Student: A phenylalanine sits among arginines in the loops of this target, a cyclophilin TM1367-like domain-containing protein from Thermocladium. How does the nanobody meet it?

Target sequence: MKLILKFKDGTMVEVKVETSSSPVTVSKLIAAAPLNSSMIRAGPEAIIPLDLGVGPETFRTFARRGEVIYIPKSKQLIIAINNVDLGDRVNPIGFLLGDPDKLRPGPITIQRGD

Starting nanobody: QVQLQESGGGSVQAGGSLRLSCVASGSDFSKLFMDWYRQAPGKQRELVAGISSKGSTEYGDFVKGRFTISRDNAKNTVYLQMDSLKPEDTAVYYCAAPNEGAYDGYPLYWGHGTQVTVSS

Modelled complex:
Amino acid sequence: MKLILKFKDGTMVEVKVETSSSPVTVSKLIAAAPLNSSMIRAGPEAIIPLDLGVGPETFRTFARRGEVIYIPKSKQLIIAINNVDLGDRVNPIGFLLGDPDKLRPGPITIQRGD
Amino acid sequence: QVQLQESGGGSVQAGGSLRLSCVASGSDFSKLFMDWYRQAPGKQRELVAGISSKGSTEYGDFVKGRFTISRDNAKNTVYLQMDSLKPEDTAVYYCAAPNEGAYDGYPLYWGHGTQVTVSS
């Protein structure tokens, strides 16, 4: 299962979705797609505001470079640009299929892929 | 470039304990995230445990509660304490480090592995 992040300039990157760690979060995200939001870069994080109405599904509080995770407390979808301690419980979503350093700030669409 | 060397593997009976160690060199260990993976014959490598540079931990669902990952930054060493071992824990255990330069979530740096064998 894949999601596509579509940027304003037409660039697309894929996320390989893993359902085992955060099945409720993944289900809600897939159901909400297609959706519009924005991306900002803050240090090791690419941040996409997104309220999925879910609580924590794991006890993990960090992410590895390339991971896509959701933080219920702050209502944010995060792509880890580098390894990062987030300080809050995360719901892992999957992995970016592409170079996190090439993510661009600005308007973004999240849609279902294949 | 990071070099990783595991030790502490061996043979034990079911219910027994082992402590694995992994010494890292070639980078600032205090900033590394460290993982333990295992690979049984004919299976893909699977995450056993991970520890962040600040000491936050993660465990695979199958090993949570029986294994404990820890680190000693003064010794550039990560540990895996394995208690209540079962025959299905038999595998080669690998120390690994995610690379900040890689992007697929798969660790770039791997040790040579240490064999753990649990007999019934």

Tutor: All structures and binding effects here are computed predictions, not measurements. Numbering runs sequentially along each chain, without an antibody scheme, and edits are always to the binder.

That phenylalanine is target F62, and binder F33, S52, S56 and E58 gather around it. Binder D35 and E58 form salt bridges to target R64, with E58 also pairing with target R60. In CDR3, the backbones of binder E100 and A102 hydrogen-bond to target R65, while binder Y103 rests against target G98, D99 and P100. This design is our reference until a mutant improves on it.

Student: What happens with G50S/S56K/G101Y?

Tutor: Predicted affinity falls sharply. In the reference, binder S56 hydrogen-bonds to target T61, binder G50 grazes target F62 and R64, and binder G101 grazes target R65. Larger side chains may crowd these spots, and lysine brings positive charge toward a basic patch. The mutant cannot be placed reliably, though, and no edit can be singled out.

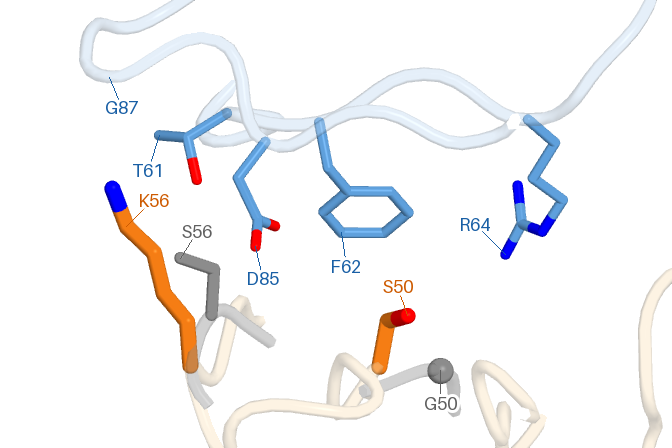
S56K and G50S near target T61, F62, R64 and D85, with old side chains gray, new ones orange and target residues blue. Here and below, any dashes link polar atoms that lie close in one sampled model; only those that persist from model to model count as bonds in the text.

Student: And D104T, in CDR3?

Tutor: It is predicted to bind worse. Binder D104 only brushes target F95, and the mutant's position on the target is uncertain. So faint a contact does not explain the loss.

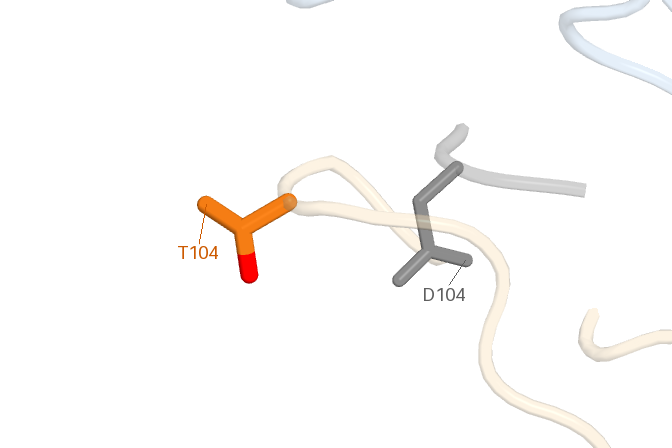
D104T laid onto the reference pose, with no target residue close enough to draw.

Student: What about D35E, which keeps the charge?

Tutor: Predicted affinity is much lower. Binder D35, in CDR1, makes a salt bridge with target R64, and with glutamate no dependable complex emerges. An extra methylene may misplace the carboxylate, suggesting that reach matters here as well as charge.

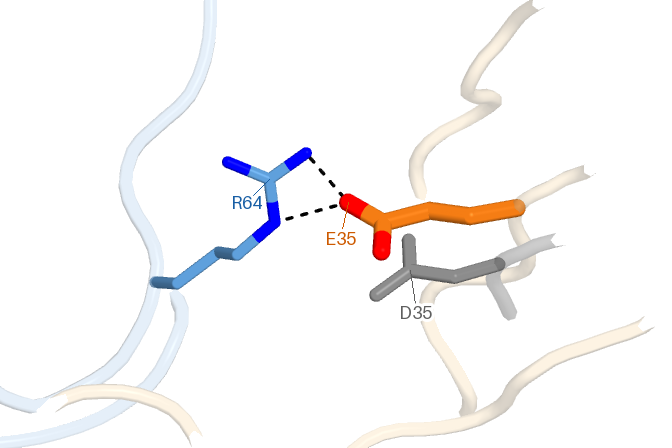
D35E beside target R64.

Student: How does E58Q fare?

Tutor: It is less likely to bind, by the model. Binder E58, in CDR2, lies against target R60 and F62 and pairs with the charges of target R60 and R64. Glutamine has a similar shape but is neutral, so lost salt bridges are the likely cause, although its own contacts are unresolved.

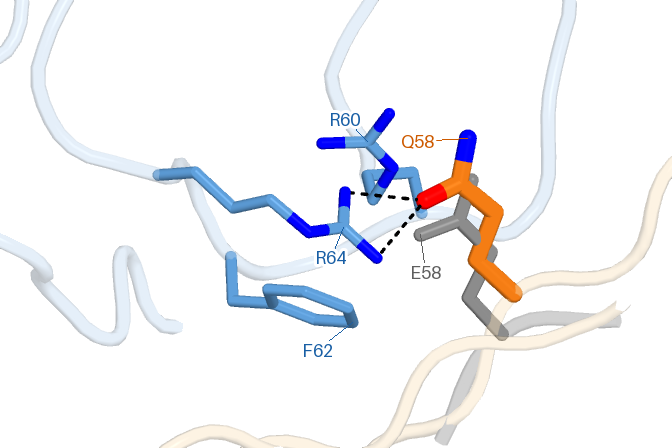
E58Q among target R60, F62 and R64.

Student: What comes of D35Y/N99I/D104F?

Tutor: Predicted affinity falls a long way, and the binding geometry becomes unclear. Tyrosine cannot reproduce binder D35's salt bridge to target R64, while binder N99 and D104 only skim target R65 and F95, respectively. D35Y is the natural suspect, but the edits arrive together.

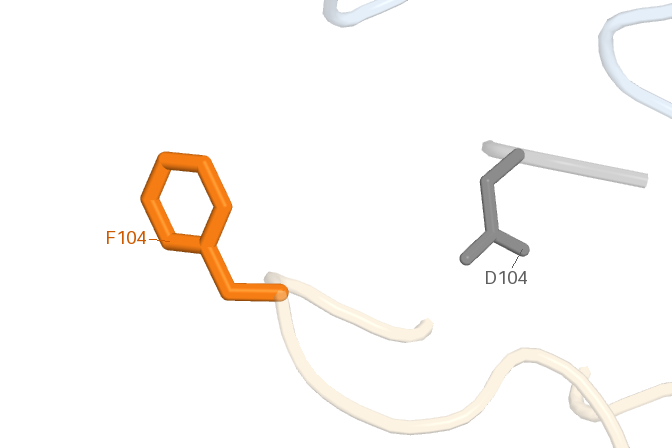
D104F overlaid on the reference pose, with no target residue near enough to show.

Student: And F33V/S56Y/E58M?

Tutor: This mutant is predicted to bind far worse, with no trustworthy placement. All the replaced residues touch target F62. Valine removes an aromatic ring, tyrosine puts bulk where serine bonds to target T61, and methionine removes the charge facing target R60 and R64. Any of these could contribute.

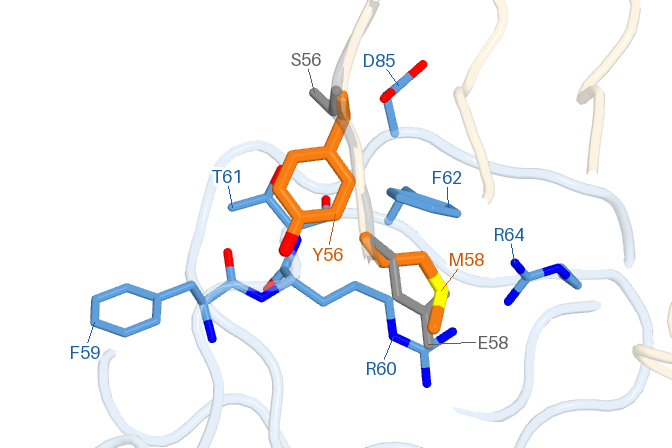
E58M and S56Y laid onto the reference pose, near target R60, T61, F62 and R64.

Student: What does D104P do?

Tutor: Predicted affinity is about the same, so the reference stays. Proline lightly touches target L96 and G98 as well as F95, while binder Y103 loses its packing against target G98. Evidently the charge at binder position 104 is dispensable, so threonine's cost may have more to do with loop shape.

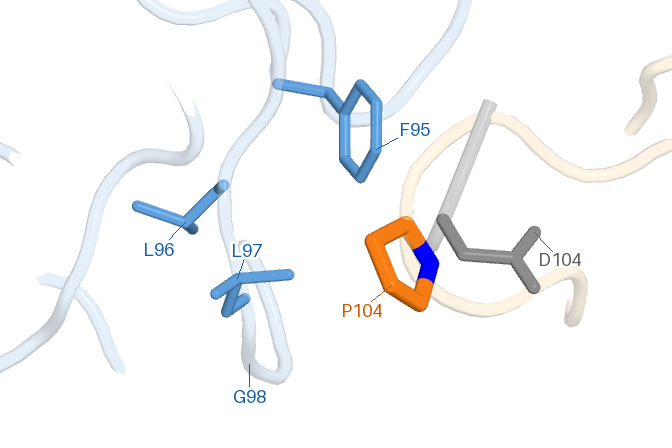
D104P beside target F95, L96, L97 and G98.

Student: How about K54L?

Tutor: Predicted affinity is lower. Binder K54, in CDR2, leans against target D85, and the leucine mutant has no well-defined pose. Although the reference shows no salt bridge there, a flexible, positive side chain plausibly suits an acidic neighbour better than a branched hydrocarbon does.

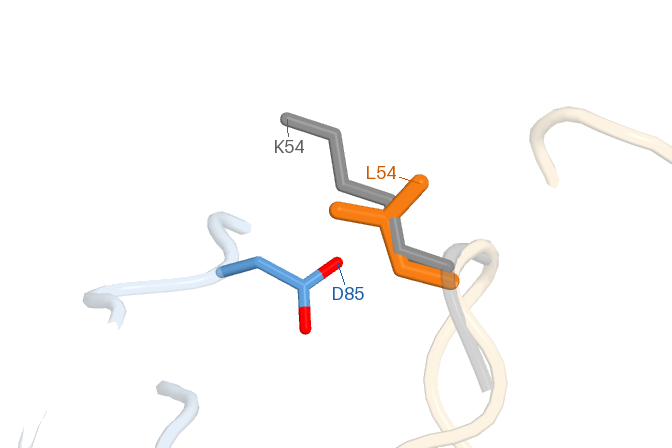
K54L next to target D85.

Student: What is the effect of F33Y?

Tutor: By the model, it is far less likely to bind. Binder F33, in CDR1, nestles against target F62, N83 and V84. Tyrosine adds only a hydroxyl, yet the complex can no longer be predicted with confidence. Perhaps that group finds neither room nor a hydrogen-bond partner.

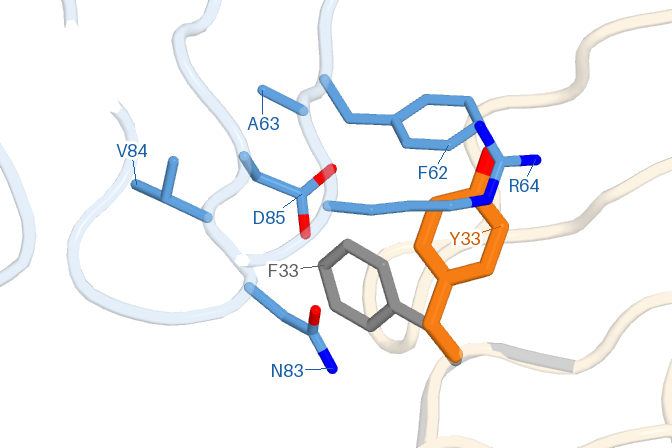
F33Y superimposed on the reference pose, with target F62, A63, N83 and V84.

Student: And F33L/D104Q/G105D?

Tutor: Predicted affinity falls steeply, leaving the new contacts unknown. Leucine stays hydrophobic but lacks the flat ring that meets target F62. The other edits alter CDR3, where binder D104 grazes target F95 and binder G105 grazes target R64 and R65. Either poorer packing or lost glycine flexibility could be responsible.

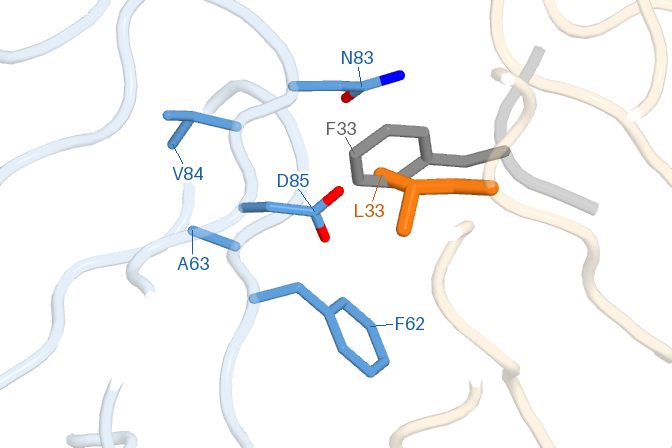
F33L near target F62, N83, V84 and D85.

Student: What if E58Q and D104F are combined, as E58Q/D104F?

Tutor: The pair is predicted to bind much worse, and its pose is uncertain. The salt bridges from binder E58 to target R60 and R64 cannot form. Since the loss exceeds that of E58Q alone, phenylalanine seems to add a cost, which binder D104's slight contact with target F95 does not explain.

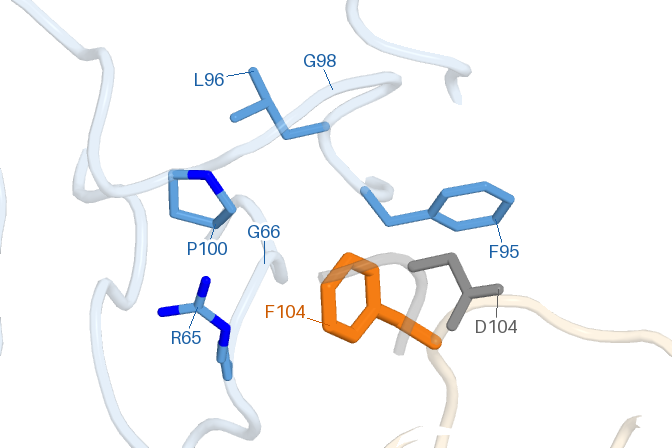
D104F with target R65, F95, L96 and G98.

Student: What does S52Y give?

Tutor: Much lower predicted affinity. Binder S52, in CDR2, fits against target F62 and hydrogen-bonds to target D85. Tyrosine carries its hydroxyl much farther out on a bulky ring, probably too large for this spot, though there is no reliable pose to confirm it.

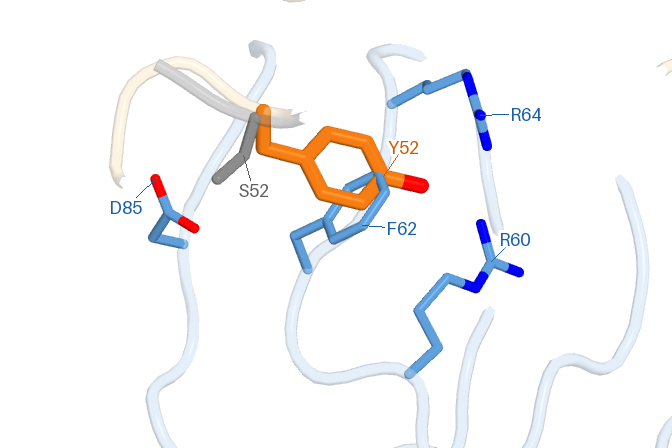
S52Y laid onto the reference pose, among target R60, F62, R64 and D85.

Student: And S53N, next door?

Tutor: Predicted affinity rises, and this mutant becomes the reference. Asparagine, like serine, only brushes target D85. The gains appear nearby: binder S52 now also packs against target D85, and binder S56 adds a hydrogen bond to the backbone of target T61. The edit may help indirectly by settling CDR2.

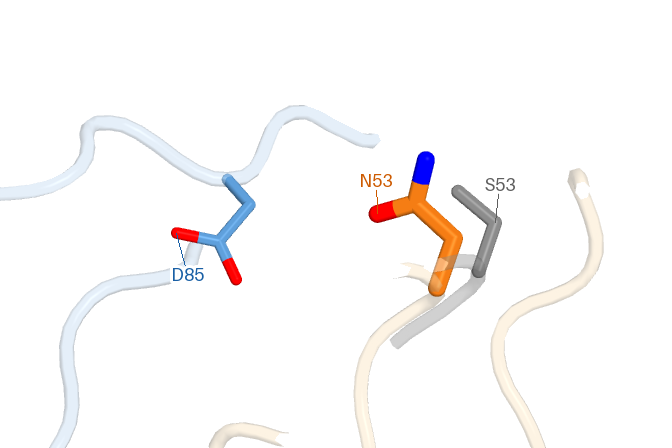
S53N beside target D85.

Student: With S53N in place, what does S56G/L108Y do?

Tutor: It is predicted to bind better, and both edits join the reference. Glycine gives up serine's hydrogen bonds to target T61 and only skims target T61, F62 and D85. Binder Y108, in CDR3, just reaches target R64, whereas leucine has no lasting contact. Meanwhile, binder E100 and the backbone of binder P98 gain hydrogen bonds to target N83. A small reseating may outweigh the lost bonds, but neither edit can be credited alone.

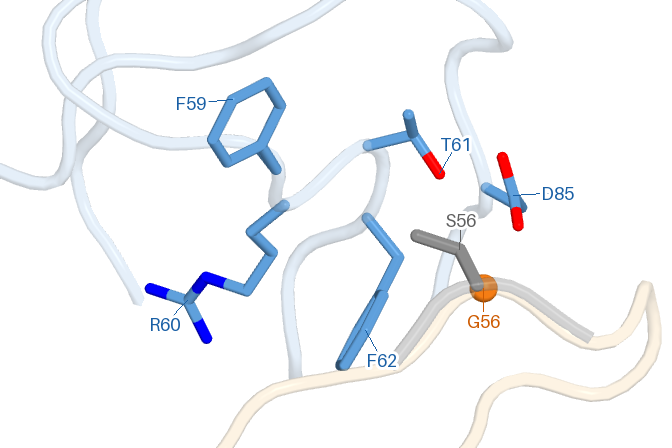
S56G near target R60, T61, F62 and D85.

Student: What about A102G/Y103E/Y106R?

Tutor: Predicted affinity is higher, making this the reference. Before the edits, binder A102 only grazes target R65, binder Y103 lies against target G98, D99 and P100, and binder Y106 has no persistent contact. None of the replacements touches the target steadily. The contacts do not explain the gain, but they suggest that the packing of binder Y103 is expendable.

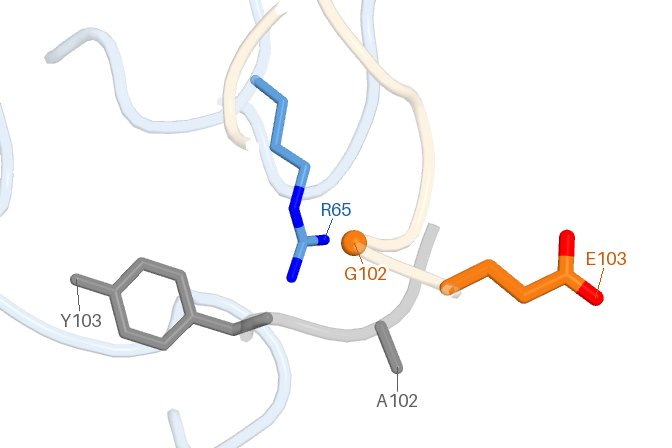
Y103E and A102G with target R65, the previous binder laid onto the new pose.

Student: How does D35Y/S52N/T57Y compare?

Tutor: It is much less likely to bind, by the model, and has no settled pose. It removes the acid that pairs with target R64 and enlarges the serine that meets target F62 and D85. Binder T57 only brushes target R60 and F62. The result fits the earlier sensitivity of binder positions 35 and 52 without separating the edits.

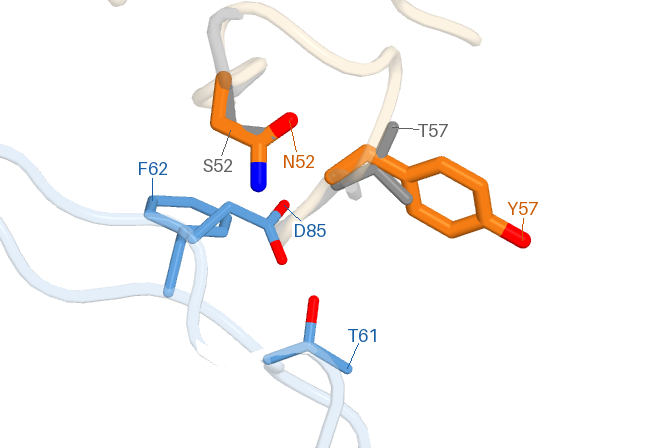
S52N and T57Y overlaid on the reference pose, near target T61, F62 and D85.

Student: And G101N?

Tutor: Predicted affinity falls sharply. Glycine and asparagine both make only glancing contact with target R65, so the contacts offer no explanation. Glycine allows backbone angles that other residues resist, and CDR3 may need that freedom here.

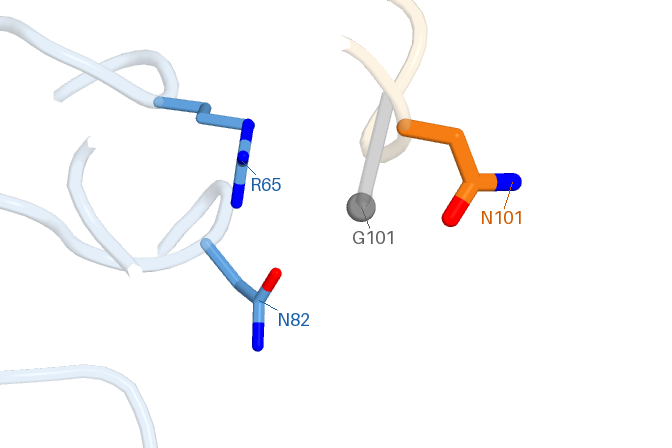
G101N near target R65 and N82.

Student: What happens with G101N/D104T?

Tutor: This too is predicted to bind far worse than the reference. Binder N101 still grazes target R65, and neither aspartate nor threonine at binder position 104 holds a steady contact. Binder S52 also loses its packing against target D85. G101N alone gives a large loss, so it could account for this one.

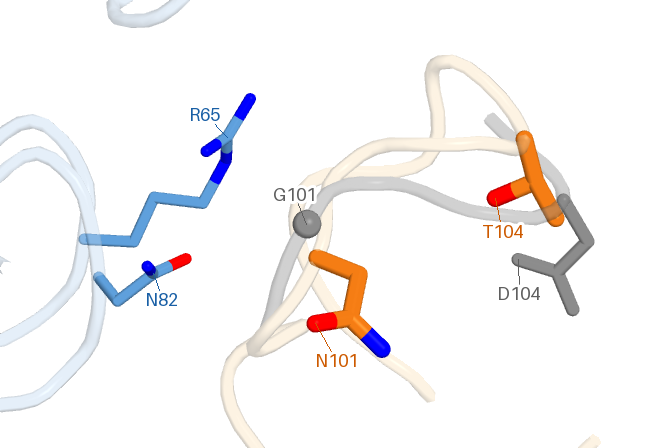
G101N and D104T with target R65 and N82.

Student: How about P107E?

Tutor: Predicted affinity is lower. Neither residue keeps contact with the target, but other CDR3 contacts shift. Binder E100 gains a backbone hydrogen bond to target R65 and binder R106 settles against target F95, while binder P98 loses its backbone bond to target N83. Proline's rigidity may hold the loop in a shape worth more than the added contacts.

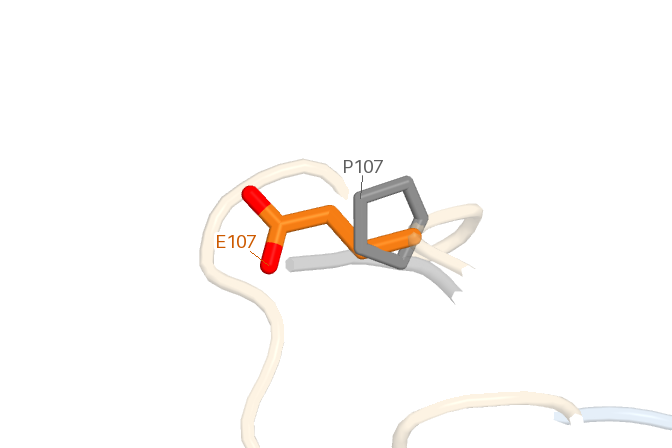
P107E, with no target residue close enough to draw.

Student: Which design is best overall?

Tutor: The one carrying S53N/S56G/A102G/Y103E/Y106R/L108Y. It is predicted to bind far better than the starting nanobody, and its interface is modelled with confidence.

Its sequence: QVQLQESGGGSVQAGGSLRLSCVASGSDFSKLFMDWYRQAPGKQRELVAGISNKGGTEYGDFVKGRFTISRDNAKNTVYLQMDSLKPEDTAVYYCAAPNEGGEDGRPYYWGHGTQVTVSS

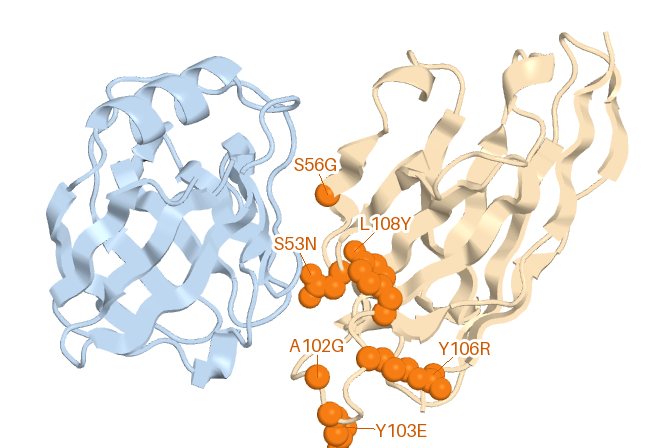
The final complex, with the target pale blue, the binder pale orange and side chains that differ from the start as orange spheres.

Student: So what does this target want from a binder?

Tutor: The predictions favor close packing around target F62, with acids facing the neighbouring arginines. On the binder, that means phenylalanine at 33 against target F62, N83 and V84, a short aspartate at 35 for target R64, and glutamate at 58 for target R60 and R64. Target D85 is best served by the small hydroxyl side chain of binder S52 and by binder K54, with binder N53 alongside. In CDR3, binder E100 and the backbone of binder P98 hydrogen-bond to target N83, while binder G101 and P107 seem to support the loop's shape.

They disfavor lengthening binder D35, neutralizing E58, adding a hydroxyl to F33, putting a large ring at 52 or leucine at 54, and replacing G101 or P107. The predicted gains come from edits around the edges of CDR2 and CDR3, with the aromatic packing and salt bridges at the centre left intact.